# Designing a minibinder for a UspA domain

A phenylalanine sits on an exposed strand of the target, a UspA domain-containing protein from an Acidobacteriota bacterium. Around it are hydrophobic side chains, backbone groups available for pairing and a helix bearing charged residues. Every structure and binding effect described here is computed, not measured.

Target sequence: MVSLYLRQKRLLHRRDPVLHDRMIQPQNEEEGMAQQMRKPKRILVGLKTLENAVELTTLASRLGSRGASLILVHVIELPDNTALDAEVPDLEAAAQKILRAGESVARRSHLKARTLVLRAHSASYALLDELKEKKSDLAVLGYHHGRTLGEIVFGTTAKHVAEHSPCYVVFGIPPRK

Starting binder, 73 residues: MSKKEFYKKVIEFAKKRGTSAIVGSKGKAVAMDGENLYVIKPDGEIEEIPLSKEVKKLPPSELLSYIINKYLN

Computed backbone of the complex, before any changes:
């Protein structure tokens, strides 16, 4: 489990002081890694809510290799009948709060992080295009236990990205409290 | 089963158990808790595989690589 549960368990039980020798992979690593998933270096994190920004960015930070970079993305998804250049200051402010929360996590983890706000009629297409553009090697997305029936959009985004992503996708699904 | 139906099943399985899932583009997925892997196959069949003591000790990035290379490639 590459999740918060596994992370918590790892933190409590990691007591081996000789880990440095275990990290060495001497055999033709470049050639072998070309055919297998390398430790992620360019991770896109899709942040939809302030509530999960910390959790998802924490997960991404733990999955990344040393020196990995994060791109923290929030998509303002606008209805088809709304121009993408419409003035939506409340949505822009909310996006910045979400992205700042994620940046704080990345900073504490000593990882480079960039933020990006996208506007689109389809969050999934915007995220897929960004994964290709940034040549990301891992996507981290969230799925929420919704309070309302109307929070289907992120779930649909997650399914569509999983179907078409050029890289592996990890869904951070927090346990119910 | 269709790709849309498969990914819906993966998300619902992980949601029900409160776990994360790793989804590959080739119609396989892995979910896990602290004790087991759950390999979700393209036909929707789910295989439960106990995590060995050695795998449980892996750092998160090495665990991710191990899972992807062994079960999702």
């Amino acid at each position: 489990m590459v999740s918060l549960y596994l992370r918590q368990k790892r933190l409590l039980h990691r007591r081996d002081p000789v880990l440095h020798d275990r990290m060495i992979q001497p055999q033709n690593e470049e050639e072998g890694m070309a055919q297998q998933m390398r430790k992620p270096k360019r991770i896109l994190v899709g942040l939809k809510t302030l509530e999960n920004a910390v959790e998802l960015t924490t997960l991404a930070s733990r999955l990344g290799s040393r020196g990995a970079s994060l791109i923290l993305v929030h998509v303002i998804e606008l209805p088809d009948n709304t121009a993408l250049d419409a003035e939506v200051p409340d949505l822009e402010a909310a996006a910045q709060k979400i992205l700042r929360a994620g940046e704080s996590v990345a900073r504490r983890s000593h990882l480079k992080a960039r933020t990006l706000v996208l506007r689109a009629h389809s969050a999934s297409y915007a995220l897929l295009d960004e994964l290709k553009e940034k040549k990301s090697d891992l996507a981290v997305l969230g799925y929420h236990h919704g309070r309302t029936l109307g929070e289907i959009v992120f779930g649909t985004t997650a399914k569509h990205v999983a179907e078409h992503s050029p890289c592996y996708v990890v869904f951070g699904i927090p346990p119910r409290k | 089963m269709s790709k849309k139906e498969f990914y819906k099943k993966v998300i619902e399985f992980a949601k029900k158990r409160g776990t994360s899932a790793i989804v590959g583009s080739k119609g396989k997925a892995v979910a896990m808790d602290g004790e087991n892997l759950y390999v979700i196959k393209p036909d929707g069949e789910i295989e439960e595989i106990p995590l060995s003591k050695e795998v449980k000790k892996l750092p998160p990035s090495e665990l991710l690589s191990y899972i992807i290379n062994k079960y999702l490639n």

The binder's first strand pairs with target V169 and F171. Its first helix lies against target Y143, K159, A162 and E163, and its third helix against P40, L63, L138 and Y168. Each round makes substitutions in the binder and is compared with the reference, the best design so far.

## The paired strand and its flanking helices

Round 1. What does K4Y/Y7N/A21L/V23R do to the starting design?

Prediction: Binding is expected to be weaker. Binder A21 and V23 originally hydrogen-bond to the backbones of target F171 and V169, while Y7 rests on target A162 and E163. The variant has no reliable pose. Larger side chains may crowd the paired strands, but no substitution can be singled out.

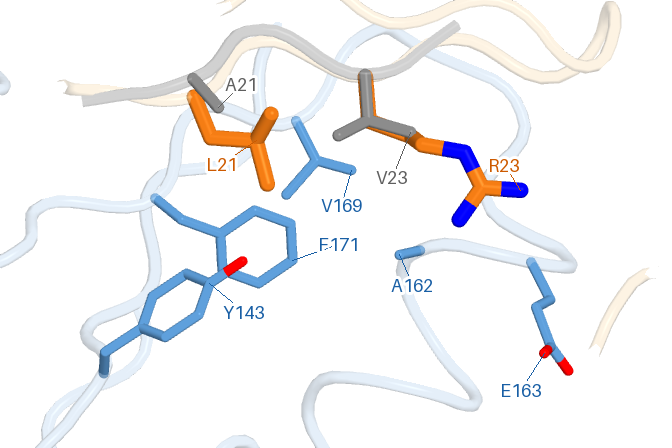
V23R and A21L near target A162, V169 and F171, with old side chains gray, new ones orange and target residues blue. Only one of the repeated predictions is pictured each time, with dashes for its possible hydrogen bonds; the text counts only contacts that most of the models share.

Round 2. How does G24S, on the same strand, fare?

Prediction: It outperforms the reference in silico by a wide margin and replaces it. Glycine only grazes target Y168, whereas serine packs against it. Binder V23 also gains packing on target V169, and S25 bonds to the backbone of target S165. Serine is less flexible than glycine, so it may steady the strand as well as add contact.

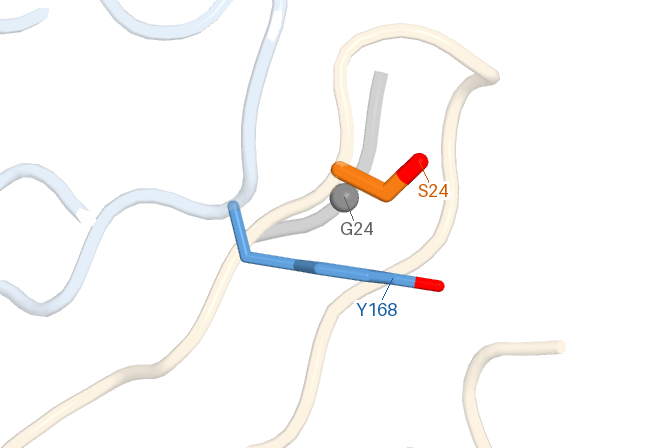
G24S beside target Y168.

Round 3. What follows from K8R/V23I/S61E/L64F?

Prediction: Predicted binding is much weaker. In the reference, binder K8 touches target K159, V23 fits against A162, V169 and F171, and S61 and L64 meet the patch around target L63. All four side chains grow, and the binder can no longer be placed with confidence. Crowding is plausible, though its location is unclear.

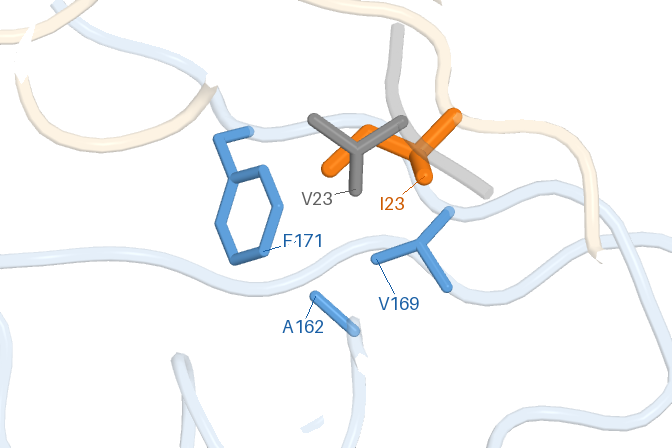
V23I with target A162, V169 and F171.

Round 4. Does Y7F, which removes a hydroxyl from the first helix, matter?

Prediction: It scores level with the reference and is not kept. Either ring packs on target A162 and E163, suggesting that the hydroxyl contributes little. Nearby contacts rearrange, with binder I11 trading target A158 for F154 and F171.

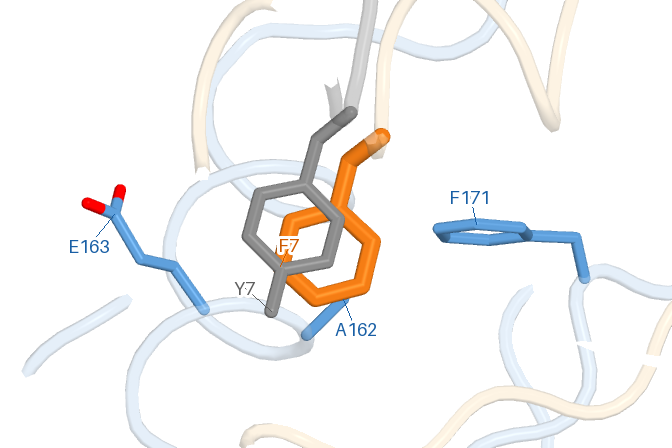
Y7F with target A162, E163 and F171.

Round 5. What happens with V23F alone?

Prediction: It is expected to hurt severely. Valine nestles among target A162, V169 and F171, but phenylalanine yields no dependable pose. Both are hydrophobic, so the likely problem is a ring too large for this space.

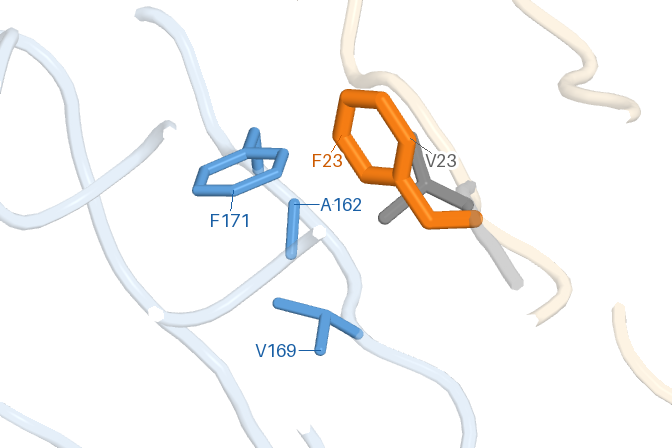
V23F, laid onto the earlier pose, with target A162, V169 and F171.

Round 6. How does K4D/L64M, one substitution in each flanking helix, compare?

Prediction: It scores far below the reference. Binder K4 hardly reaches target E163; aspartate forms a salt bridge with target K159 but brings a like charge near E163. M64 keeps leucine's contacts with target P40, L63 and L138. Charge repulsion or methionine's flexibility could be responsible.

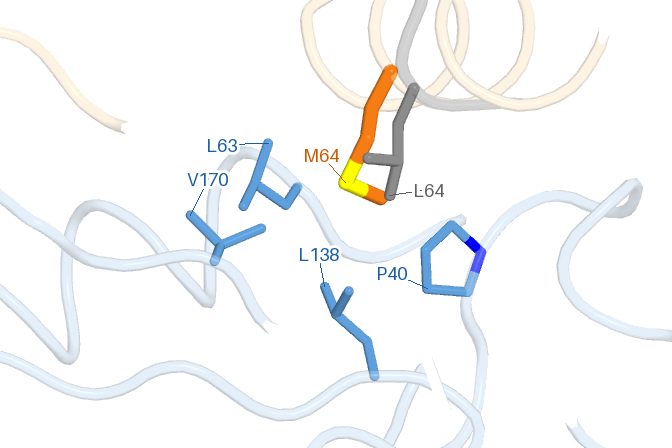
L64M with target P40, L63, L138 and V170.

Round 7. What about I11M/V23F?

Prediction: The pair underperforms badly in silico. Binder I11 normally packs on target Y143, A158 and K159, but this variant has no trustworthy pose. V23F does similar damage alone, so the result says little about methionine.

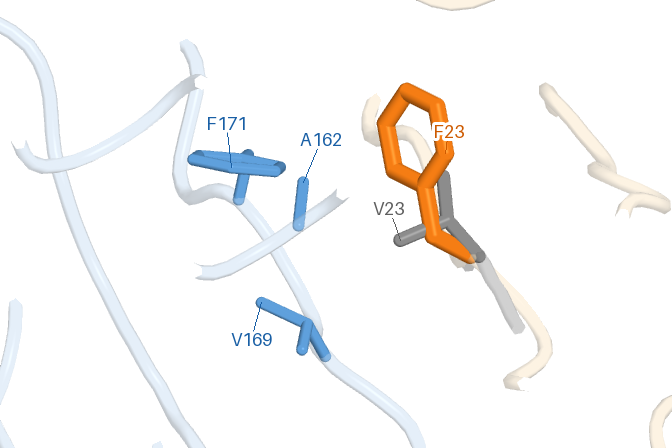
V23F with target A162, V169 and F171.

## The ends and middle of the strand

Round 8. What comes of Y7F/I11M/S20D/S25P?

Prediction: Predicted binding is stronger, and this becomes the reference. Binder F7 stays on target A162 and E163, while M11 lies on Y143, F154 and F171, aromatic partners that suit a flexible, nonpolar chain. Binder D20 bonds to the backbone of target I173, which serine scarcely touched. P25 gives up serine's bond to target S165 and packs along P166, C167 and Y168. Y7F alone was neutral, so the gain probably involves the other substitutions.

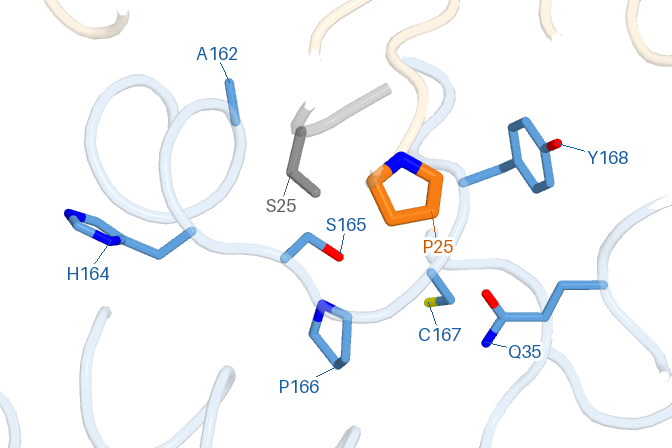
S25P with target S165, P166, C167 and Y168.

Round 9. What does a charge mid-strand, V23E, do?

Prediction: It is expected to hurt greatly. The pose shifts, and glutamate forms a salt bridge with target K9 in place of valine's packing and its backbone bond to target V169. The first helix also loses contacts with target E163 and Y143. The original nonpolar niche probably cannot accommodate a carboxylate.

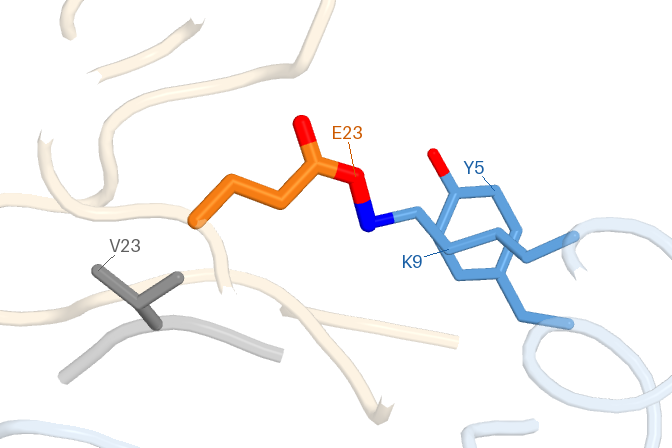
V23E near target Y5 and K9, with the old binder laid onto the new pose.

Round 10. Where does K3R/A14N/I22V/L72F land?

Prediction: It scores well below the reference, a large drop. Binder R3 preserves the contacts with target E163, F72 stays on target Y168, and N14 adds a hydrogen bond to target Y143. However, the shorter V22 only brushes target V170, where isoleucine packed, and binder A21 and V23 lose some packing. A looser strand may outweigh the new bond.

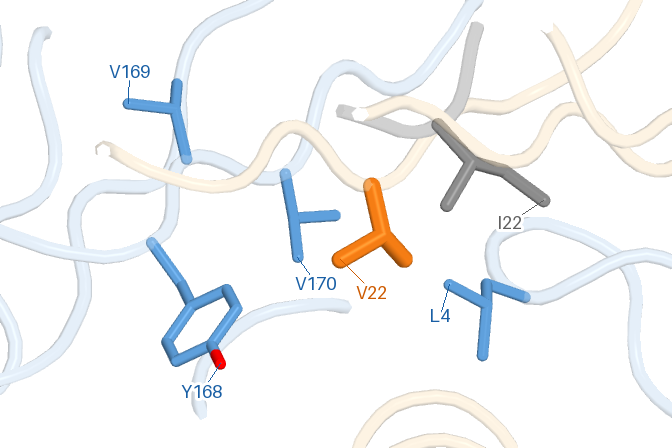
I22V with target L4, Y168, V169 and V170.

Round 11. And K3E/I22V?

Prediction: Predicted binding is weaker. Here binder V22 still packs on target V170, but E3 loses lysine's packing and hydrogen bond with target E163. Repulsion between the glutamates is a reasonable guess, although I22V may share the cost.

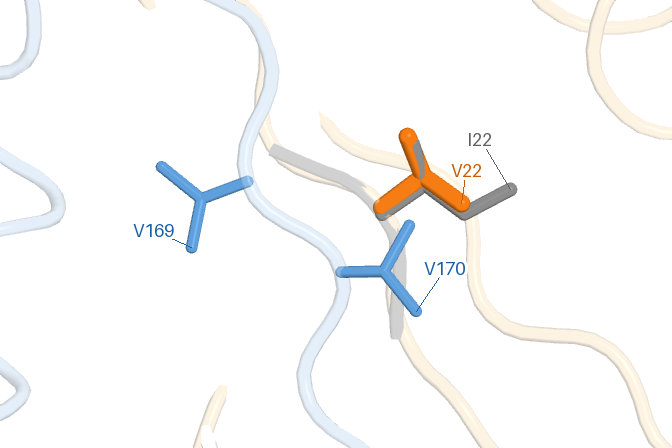
I22V with target V169 and V170, the old binder laid onto the new pose.

Round 12. What is the effect of F7I/M11L/P25N/L72I?

Prediction: The set underperforms in silico. Binder I7 keeps the ring's partners and adds target K159, but L11 loses target Y143. N25 gives up proline's packing along target P166 to Y168, and I72 barely reaches Y168. Thinner coverage of these rings may explain the decline.

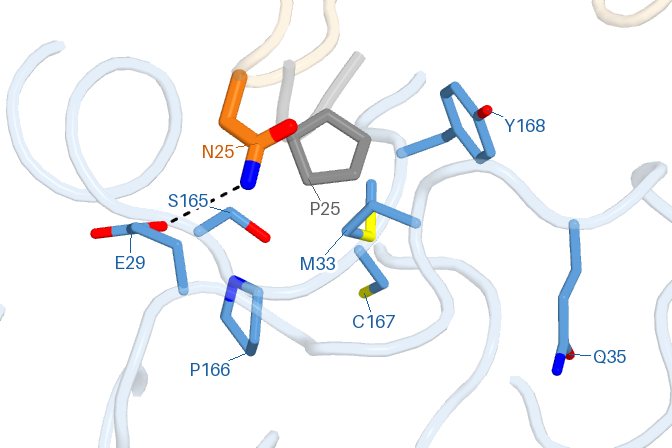
P25N with target M33, S165, P166, C167 and Y168.

## The third helix and the strand

Round 13. What does S65V, in the third helix, bring?

Prediction: No real change is expected, and the reference stays. Valine packs on target K39, which serine only skims, and binder N69 and N73 gain hydrogen bonds. Binder K4 and A21 lose packing on target E163 and F171, perhaps cancelling the gains.

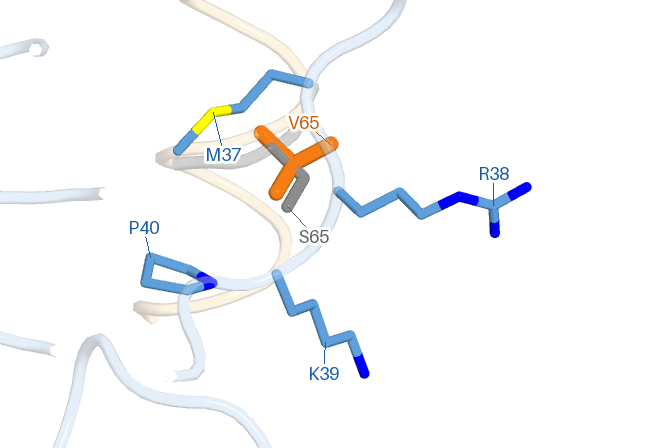
S65V with target M37, R38, K39 and P40.

Round 14. How does V23T/N73Q turn out?

Prediction: It scores above the reference and takes its place. Threonine, branched and sized like valine, keeps the backbone bond to target V169 and the packing on F171, though not on A162. Binder Q73 loses asparagine's hydrogen bond to target Y168. The contacts do not explain the gain, and neither substitution is tested alone.

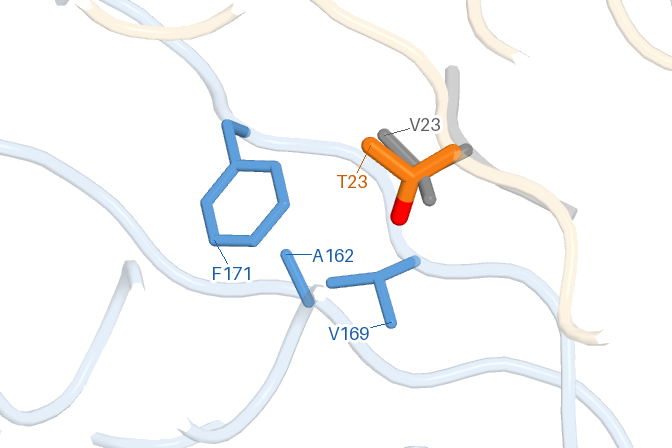
V23T with target A162, V169 and F171.

Round 15. What results from T23V/E35D/L64F/I68M?

Prediction: Predicted binding is far weaker. Binder V23 regains target A162, position 35 makes no lasting contact either way, and M68 stays on target Y168. F64 adds target V170 to leucine's partners, but the pose shifts and binder K15, T19 and A21 lose contacts with target F154, Y143 and F171. The larger ring may push the binder out of place.

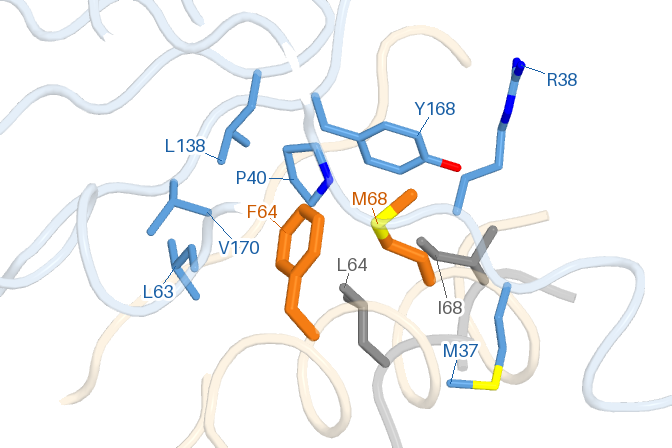
L64F and I68M with target P40, L63, L138, Y168 and V170.

Round 16. Does L58R/N69V make a difference?

Prediction: It performs about the same in silico and is not adopted. Binder loop position 58 has no stable target contact with either side chain. V69 packs on target M37, which asparagine only grazes, while binder T19 loses its bond to target Y143.

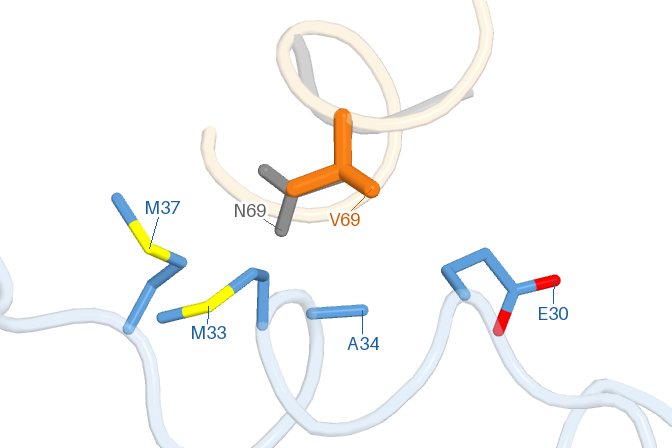
N69V with target M33, A34 and M37, the old binder laid onto the new pose.

## What the target wants

The best design comes from round 14 and carries Y7F/I11M/S20D/V23T/G24S/S25P/N73Q. Its modelled interface is confident, and its predicted binding is far stronger than the starting design's.

Final sequence: MSKKEFFKKVMEFAKKRGTDAITSPKGKAVAMDGENLYVIKPDGEIEEIPLSKEVKKLPPSELLSYIINKYLQ

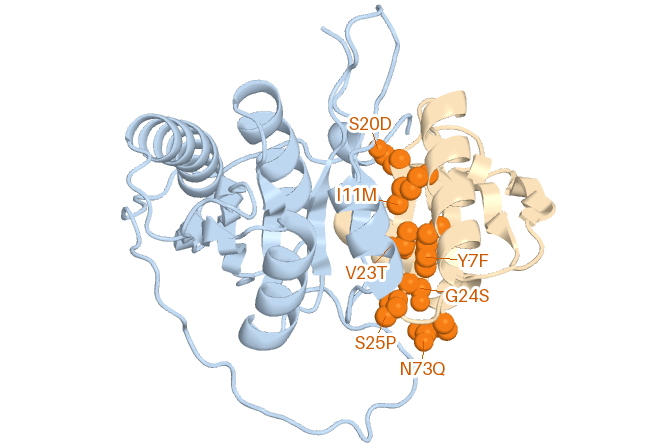
The final complex, with the target pale blue, the binder pale orange and side chains that differ from the start as orange spheres.

The predictions favor a binder strand paired with target V169 and F171. Binder position 23 suits a small branched residue, threonine or valine, and serine at 24 against target Y168 is the clearest single gain. The best design also holds isoleucine at 22 on target V170, with D20 and P25 at the strand's ends, though their individual contributions are untested.

On the flanks, the predictions favor an aromatic ring at binder position 7 over target A162 and E163, methionine at 11 against target F154 and F171, and leucine at 64 on target P40, L63 and L138. Binder I68 and L72 cover target Y168.

They disfavor a bulky or charged side chain at binder position 23. Less certainly, since these substitutions come in groups, they discourage acidic residues near target E163, shortening binder I22 and replacing L64. Extra packing from binder positions 65 and 69 brings no predicted benefit in these designs.